Target, a response regulatory domain-containing protein from an unclassified Candidatus Omnitrophota bacterium: MNKILVIDDDQDLAEIIKAVLEYVGYSVLVSHEAKDGIIKAKEQKPDLILLDIVLPGMDGPEATKILKSENITKDIPVIFLTGLVSNEDTGSGLGSINIDGVEYQNIAKPFENEKLLEIIRSVLG
Starting design, a nanobody: QVKLEESGGGSVQTGGSLRLTCAASGRTFRIKLAGWFRQAPGKEREFVSGITWNGNPYGYADSVKGRFTISRDNAKNTVDLQMNSLKPEDTAIYYCAARVRFDDSGDHPIEQYWGQGTQVTVSS

Predicted complex (target, then binder):
Amino acid sequence: MNKILVIDDDQDLAEIIKAVLEYVGYSVLVSHEAKDGIIKAKEQKPDLILLDIVLPGMDGPEATKILKSENITKDIPVIFLTGLVSNEDTGSGLGSINIDGVEYQNIAKPFENEKLLEIIRSVLG
Amino acid sequence: QVKLEESGGGSVQTGGSLRLTCAASGRTFRIKLAGWFRQAPGKEREFVSGITWNGNPYGYADSVKGRFTISRDNAKNTVDLQMNSLKPEDTAIYYCAARVRFDDSGDHPIEQYWGQGTQVTVSS
């Protein structure tokens, strides 16, 4: 059973994501801030992290740098949730997400449940 | 209410540089993300670069990687786009955008504000 960590300060959205993923058989952990999310990533070793770009305090890009700097978390795939997009403008999001020269997949907010699941399956199988 | 004003556009020869500035005013504490988009004649608007309001860049379009740098000045509430090694293909109207959450619960609606745009023209 694949374990997914969701790091998003939007509690209502995080609950929706959790419900959708649990319904299809994933185990889901939720954090509402980056520091808590990093702790859970180290302790629970999820197979995937869904990470909001925008978080209070430490934001998504900073959290990613920390996760990739540590041996126990550096290999966990990260998919970003992005918010500076009109769906009319791009069809799939804000273009590429890259942090320190590394490319990451993204899911544009707002998103449909089917799109969320499609992208997660592309990473986890 | 957030208001965005772009400046720094103009004409330049191939290989030149320009610096665009987006000044944010109003309820800027609500801004979470900012970025630049561009629209060339007859084409769809495309993403150029994005930055968190904390000042951490999170993306560049493939067509501008290595040439453009997005940055933020907290003191002036600005988002800048330094454009180097300009090509005729960079000719477009450049728009600043900012995204806020309508409320802290974050579900809906998501508000996105746009500037009026600034023309960048790169000649051969």
């Amino acid at each position: 059973m694949n374990k997914i960590l969701v790091i998003d300060d939007d509690q209502d959205l995080a609950e929706i994501i959790k419900a959708v993923l649990e319904y299809v058989g994933y185990s889901v952990l939720v954090s509402h801030e980056a520091k808590d999310g990093i702790i859970k990533a180290k302790e629970q070793k999820p197979d995937l992290i869904l990470l909001d770009i925008v978080l209070p305090g430490m934001d998504g890009p900073e959290a990613t740098k920390i996760l990739k700097s540590e041996n126990i978390t550096k290999d966990i795939p990260v998919i970003f949730l992005t918010g500076l997009v009109s769906n009319e403008d791009t069809g799939s999001g804000l273009g590429s997400i890259n942090i320190d020269g590394v490319e990451y997949q993204n899911i544009a907010k707002p998103f449909e449940n089917e799109k969320l699941l499609e992208i997660i399956r592309s990473v986890l199988g | 209410q957030v208001k965005l004003e772009e400046s720094g556009g103009g004409s330049v020869q191939t290989g030149g540089s320009l610096r665009l500035t987006c000044a944010a005013s109003g309820r800027t504490f609500r801004i979470k993300l900012a970025g630049w988009f561009r629209q060339a004649p007859g084409k769809e608007r495309e993403f150029v670069s994005g930055i968190t309001w904390n000042g951490n860049p999170y993306g560049y379009a493939d067509s501008v990687k290595g040439r453009f740098t997005i940055s933020r000045d907290n003191a002036k509430n600005t988002v800048d786009l330094q454009m180097n090694s300009l090509k005729p293909e960079d000719t477009a109207i450049y728009y600043c955008a900012a995204r806020v959450r309508f409320d802290d619960s974050g579900d809906h609606p998501i508000e996105q504000y746009w500037g009026q745009g600034t023309q960048v023209t790169v000649s051969s």

Binder residues are numbered straight along the chain shown, not by an antibody scheme. The site on the target combines a greasy patch (I53, V54, L84, L94, I97, I99) with many acids (D9, D10, D52, D59, E88), and the target's P61 and K65 lie at one edge. In the starting model, the binder's CDR1 residues K32 and L33 rest on V54, its CDR2 residues T52 and N56 hydrogen-bond to D59, Y58 sits among I53, L94 and I97, and the CDR3 residue R101 forms a salt bridge with D9. Structures and outcomes alike are computed: a mutant ranks higher or lower by how favorably a model rates its predicted interface, and nothing here has been measured.

Begin with P57T + R99E. In the baseline, P57 in CDR2 lightly touches the target's P61 and N98, while R99 in CDR3 packs on G83 and L84 and its side chain hydrogen-bonds to the backbone of G83. What happens when P57 becomes a threonine and R99 an acid?

The mutant comes out behind in the prediction, and the baseline stands. The model does not place it confidently, so no new contacts can be read. A negative charge at 99 may suit this acid-rich site poorly, but the two changes are not separated.

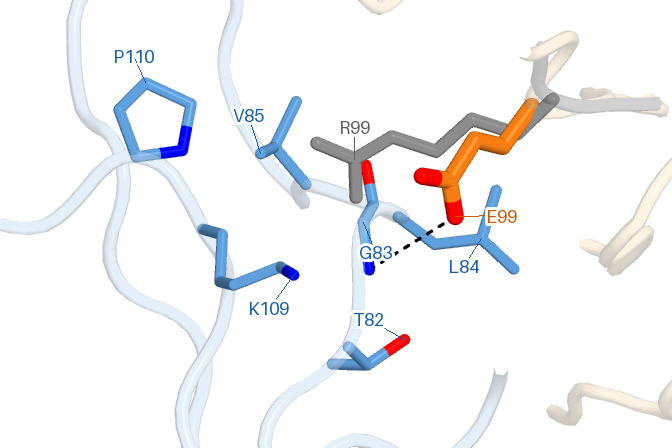
R99E in close-up, with the old side chain gray, the new one orange and the target's T82, G83, L84, V85, K109 and P110 blue. Throughout, dashed lines are the polar contacts of just the one model drawn; the text follows the consensus of the predictions, so the two can differ.

Next, W53R + H108G. Neither W53 in CDR2 nor H108 in CDR3 holds a lasting contact with the target. Can changing them matter?

Yes: the mutant is predicted to boost binding and becomes the new baseline. R53 and G108 make no stable contact either, but the pose shifts. F37 now packs on the target's S86, N54 packs on D59, and Y58 hydrogen-bonds to the backbone of L84. In exchange, Y58 loses its backbone pairing with N98, the binder's K65 loses its salt bridge with E103, and R99 no longer packs on G83. R53 adds positive charge near an acidic surface, which might help, though the contacts do not show it.

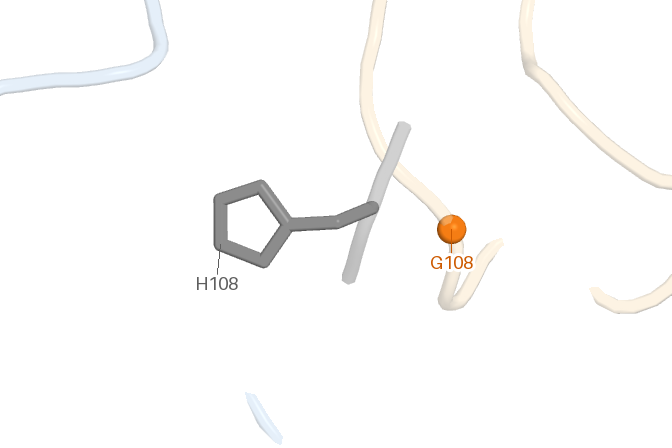
H108G in close-up, with no target residue close enough to be drawn.

L33 in CDR1 now packs on the target's V54, T82, G83 and L84. What does L33E do, putting a charged side chain where a greasy one sat?

It comes out ahead in the prediction, and E33 is carried forward. E33 still packs on V54 and L84, and R99 regains its packing on G83. Yet Y58 loses its hydrogen bond to the backbone of L84, and R99 loses those to the backbones of G83 and K109. These contacts do not explain the gain.

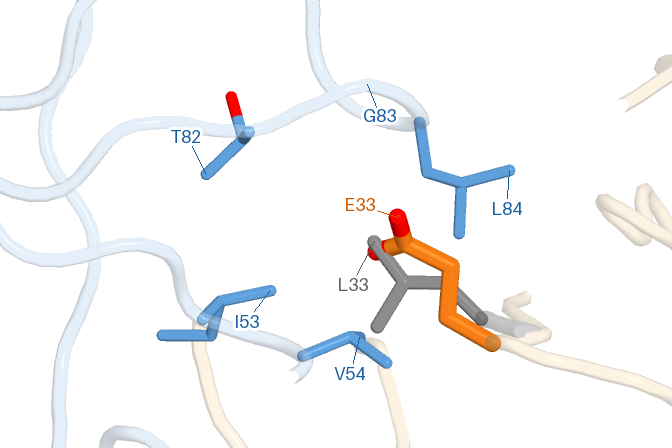
L33E in close-up, with the target's I53, V54, T82, G83 and L84.

If a charged residue can sit at 33, does the sign of the charge matter? E33R tests this, replacing the acid that packs on V54 and L84 with a long, positive side chain.

Binding is predicted to diminish sharply, so E33 stays. The model finds no trustworthy placement for the mutant. One possible reason is that R33 puts a second positive charge right beside the binder's own K32.

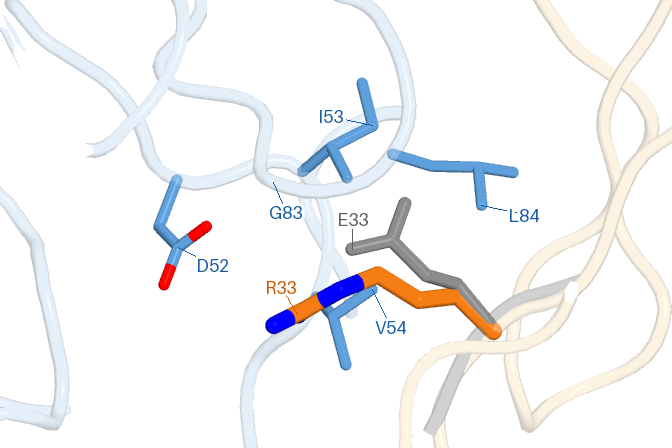
E33R laid onto the earlier design's pose, with the target's D52, I53, V54, G83 and L84.

Consider E33S + Y58V + G59M. E33 packs on V54 and L84, Y58 packs on I53, I97 and I99, and G59 pairs backbone to backbone with the target's N98. How does the triple mutant fare?

It falls far behind in the prediction, and the baseline is unchanged. Its pose is too uncertain to read. Losing the aromatic ring at 58 may contribute, but three changes arrive together and none can be singled out.

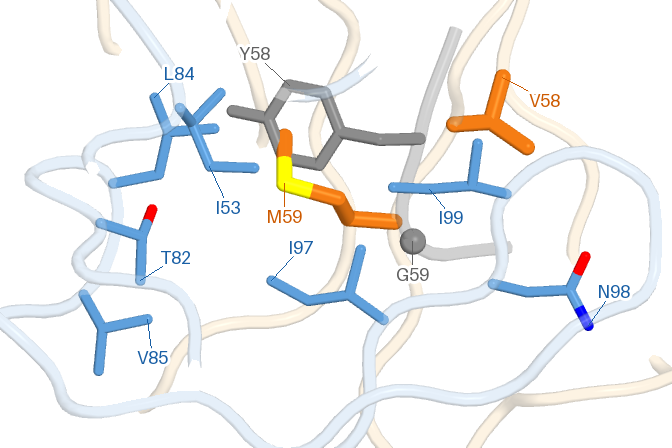
Y58V and G59M in close-up, with the target's I53, T82, L84, V85, I97, N98 and I99.

Now T52F + G59D. T52 hydrogen-bonds to the target's D59 and packs on D59 and P61; G59 still pairs with the backbone of N98. Is a large ring at 52, with an acid at 59, an improvement?

No: the prediction puts this mutant a long way behind, and both changes are dropped. No reliable contacts emerge. Phenylalanine's side chain cannot hydrogen-bond to D59 as threonine's does, which may be part of the cost, though G59D could equally be responsible.

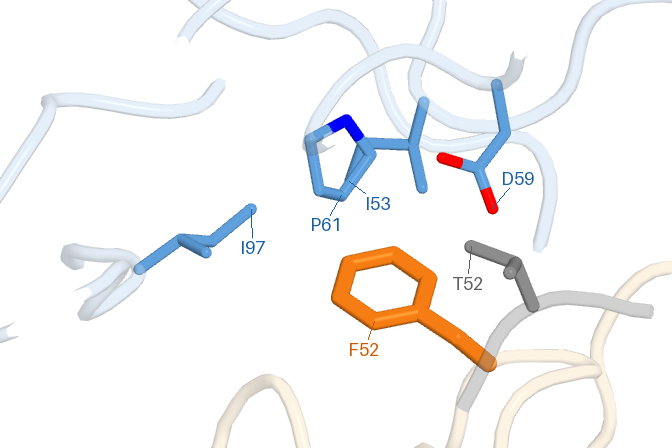
T52F in close-up, with the target's I53, D59, P61 and I97.

What of Y58D + G59L? Y58 still packs on I53, I97 and I99, and G59 keeps its backbone link to N98.

A large loss is predicted, and the baseline holds. The model again cannot settle the mutant. A charged aspartate is probably a poor match for three greasy isoleucines, but the share due to G59L is unknown.

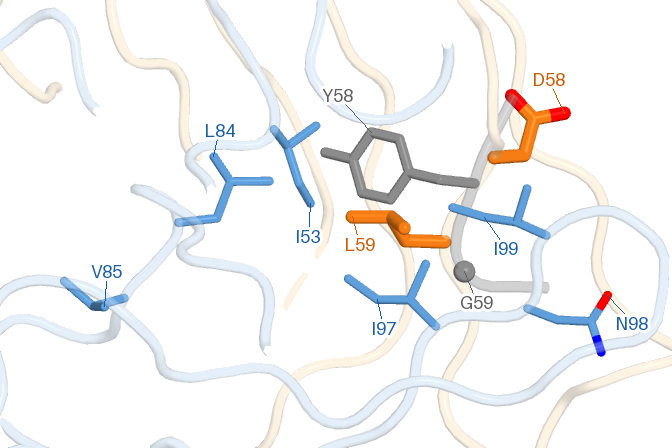
Y58D and G59L in close-up, with the target's I53, L84, V85, I97, N98 and I99.

Then E33D + N54A + N56F. E33 packs on V54 and L84. N54 hydrogen-bonds to the backbone of G57 and to D59 and E62, and packs on D59. N56 hydrogen-bonds to D59 and E62 and packs on P61. Can the site do without these two asparagines?

Not in this combination: the mutant is predicted to bind far less well and is set aside. Its pose is not dependable. A54 and F56 together give up two side chains that can hydrogen-bond, a plausible cost, but E33D changes at the same time.

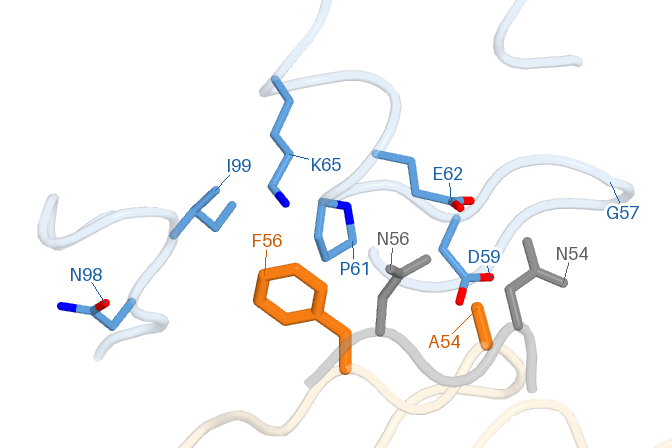
N56F and N54A in close-up, with the target's G57, D59, P61, E62, K65, N98 and I99.

N54D changes that same asparagine alone, giving it a negative charge near the target's D59 and E62. Does the interface tolerate it?

It does better than that: the mutant comes out ahead in the prediction and becomes the baseline. D54 itself only grazes the target's K65, but the pose shifts. K32 gains a salt bridge with D59, while E33 packs on I53 and hydrogen-bonds to T82. T52 and N56 lose their contacts with D59. The gain may therefore come from the rearrangement more than from D54's own contacts.

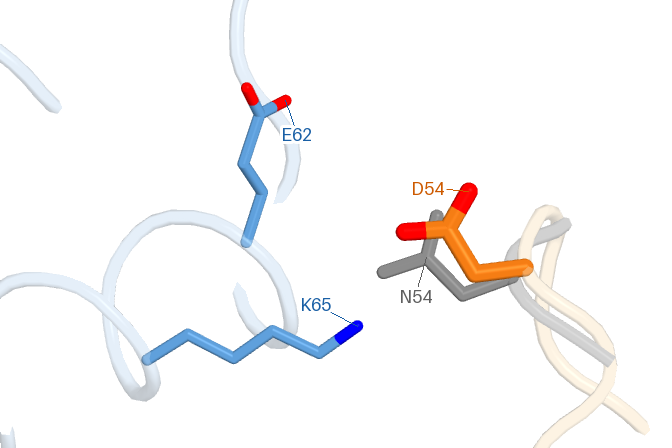
N54D with the old binder laid onto the new pose, showing the target's E62 and K65.

In this pose Y58 packs on I53, I97 and N106 and hydrogen-bonds to T82. What does Y58F do, keeping the ring but removing the hydroxyl?

The mutant drops far behind in the prediction, so Y58 remains. No confident contacts can be listed. Phenylalanine cannot make the hydrogen bond to T82, which may be what this version of the interface misses.

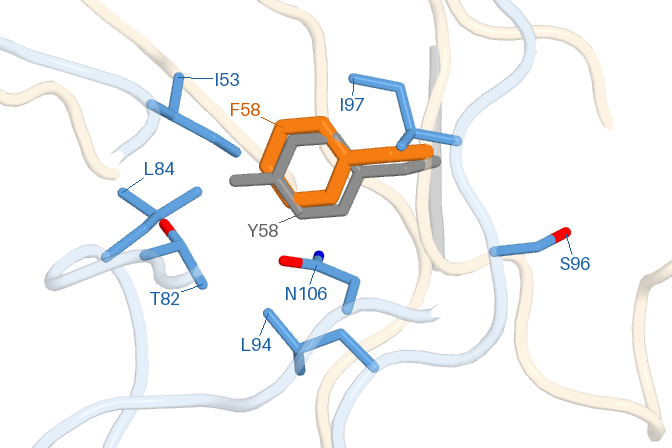
Y58F in close-up, with the target's I53, T82, L84, L94, S96, I97 and N106.

Does the same change behave differently in company? N56W + Y58F + R99V also replaces N56, which now hydrogen-bonds to the backbone of N98, and R99, which packs on G83 and L84.

This mutant is predicted to boost binding, and all three changes are kept. W56 packs on the target's P61, K65 and I99, F58 on I53, L84 and I97, and V99 on G83 and L84. The pose shifts too: K32 trades its salt bridge with D59 for ones with D9 and D52 and hydrogen-bonds to the backbone of V54, while F37 and R45 lose their contacts with D89. The broad aromatic face of W56 may help offset the missing hydroxyl at 58, but credit cannot be divided among the three.

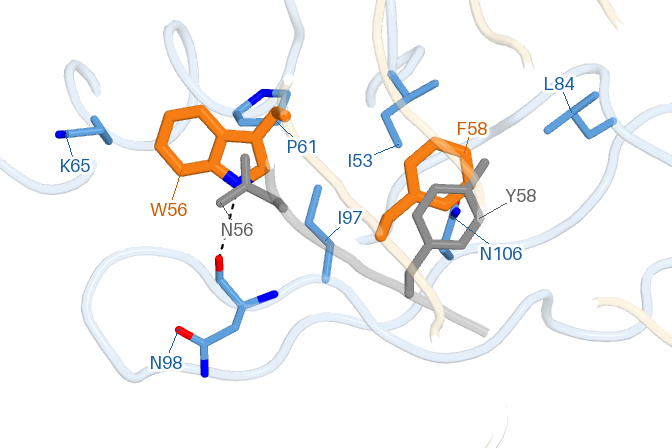
Y58F and N56W in close-up, with the target's I53, P61, K65, L84, I97, N98 and N106.

P57 makes only slight contact with the target's I97. Is P57S, then, a harmless change?

Far from it: a steep loss is predicted, and P57 stays. S57 has no lasting contact, and K32 loses its hydrogen bond to the backbone of V54. That is little to account for so large a drop.

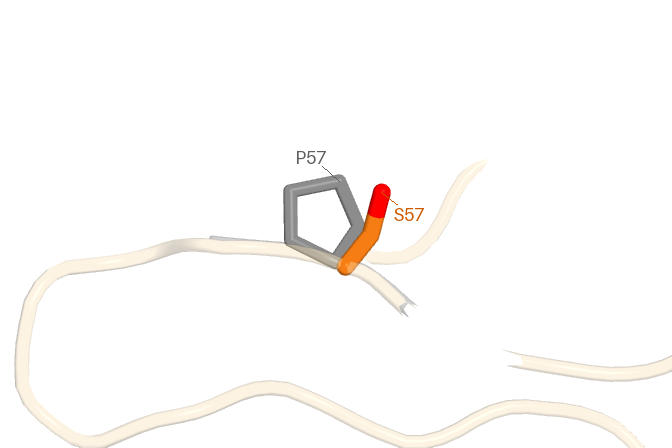
P57S in close-up, with no target residue close enough to be drawn.

W56 packs on P61, K65 and I99. Would a smaller, more polar ring serve as well, as in W56H?

The mutant comes out behind, though not drastically, and W56 is retained. H56 hydrogen-bonds to D59 and packs on D59 and P61. In the shifted pose E33 packs on T82, F37 on L94 and F58 on I99, but K32 loses its salt bridge with D9 and its hydrogen bond to V54's backbone. The smaller ring no longer packs on K65 or I99, which may explain part of the loss.

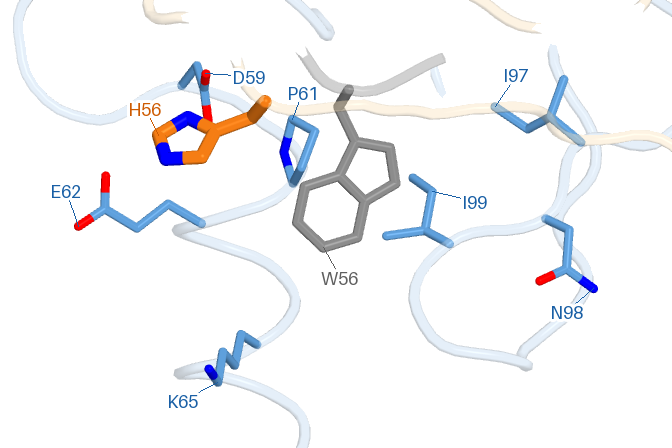
W56H in close-up, with the target's D59, P61, E62, K65, I97, N98 and I99.

G35, in CDR1, just brushes the target's L84. Does G35M gain by offering a greasy side chain there?

Binding is predicted to diminish greatly, and G35 is kept. The modelled pose is unreliable. Methionine is much bulkier than glycine, so there may simply be no room for it.

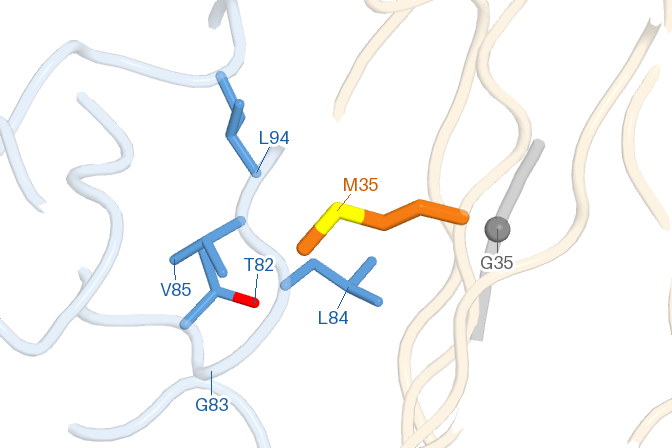
G35M laid onto the earlier design's pose, with the target's T82, G83, L84, V85 and L94.

Next comes D54S + W56Y + R101Y. D54 packs on the target's D59 and hydrogen-bonds to it through its own backbone, despite the like charges; W56 packs on P61, K65 and I99; R101 forms a salt bridge with D9. What is the combined effect?

The mutant lands far behind in the prediction, and the baseline stands. S54 hydrogen-bonds to D59 and Y56 packs on P61 and K65, but Y101 finds no stable partner. K32 also loses its salt bridge with D9 and its hydrogen bond to V54's backbone, and R53 loses its backbone hydrogen bond to D59. Losing R101's positive charge opposite D9 is a likely contributor, though not an isolated one.

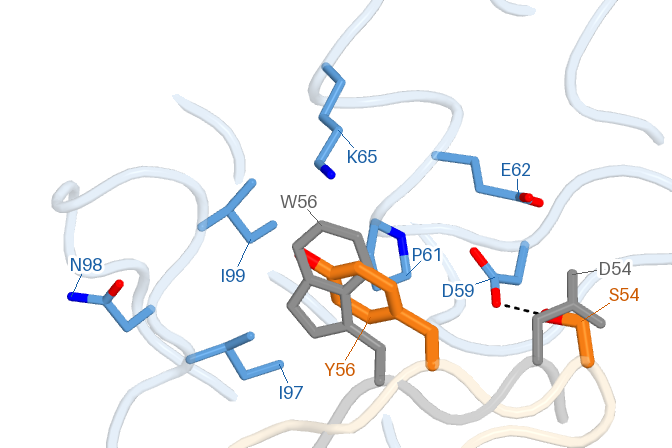
W56Y and D54S in close-up, with the target's D59, P61, E62, K65, I97, N98 and I99.

F58 packs on I53, L84 and I97. What follows if F58S swaps the ring for a small polar side chain?

A large drop in binding is predicted, and F58 stays. The model offers no confident pose to inspect. Serine is probably too small and too polar to replace the ring among these greasy residues.

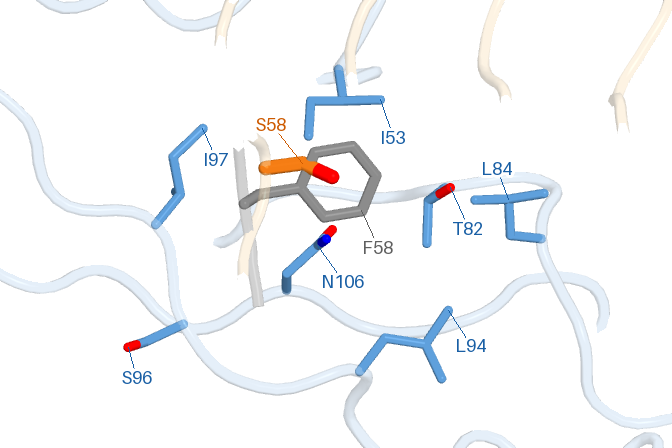
F58S laid onto the earlier design's pose, with the target's I53, T82, L84, L94, S96, I97 and N106.

The best design overall is therefore the mutant that brought in W56, F58 and V99. Relative to the start it carries L33E + W53R + N54D + N56W + Y58F + R99V + H108G. It is predicted to bind far better than the start, with moderate confidence in its interface.

Final design: QVKLEESGGGSVQTGGSLRLTCAASGRTFRIKEAGWFRQAPGKEREFVSGITRDGWPFGYADSVKGRFTISRDNAKNTVDLQMNSLKPEDTAIYYCAAVVRFDDSGDGPIEQYWGQGTQVTVSS

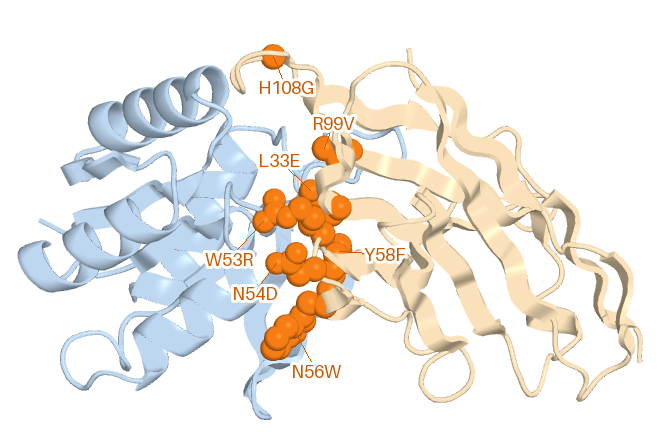
The whole final complex, with the target pale blue, the binder pale orange and the side chains that differ from the start as orange spheres.

What does this target want from a binder? The predictions favor a ring at 58, set against I53, L84 and I97: valine, aspartate and serine all fall far behind, and phenylalanine succeeds only alongside W56 and V99. At 56 they favor a broad aromatic; histidine alone is worse, while F56 and Y56 fail only in company, so their own effects stay open.

Positive charge suits the acids: K32 reaches D9 and D52, R53 reaches D59, and R101 reaches D9. The support for R101 comes from a combined mutant. Acids are not excluded, however, since E33 and D54 each come out ahead when introduced alone. Arginine at 33 is the change to avoid.

At 99, valine works within a winning trio, while glutamate belongs to a losing pair. T52 is best left able to hydrogen-bond to D59, though phenylalanine there was tried only together with G59D. Keep G35 small and leave P57 in place, even though both barely meet the target. G59 also looks worth keeping for its backbone pairing, but every change to it came with others, so that advice is tentative.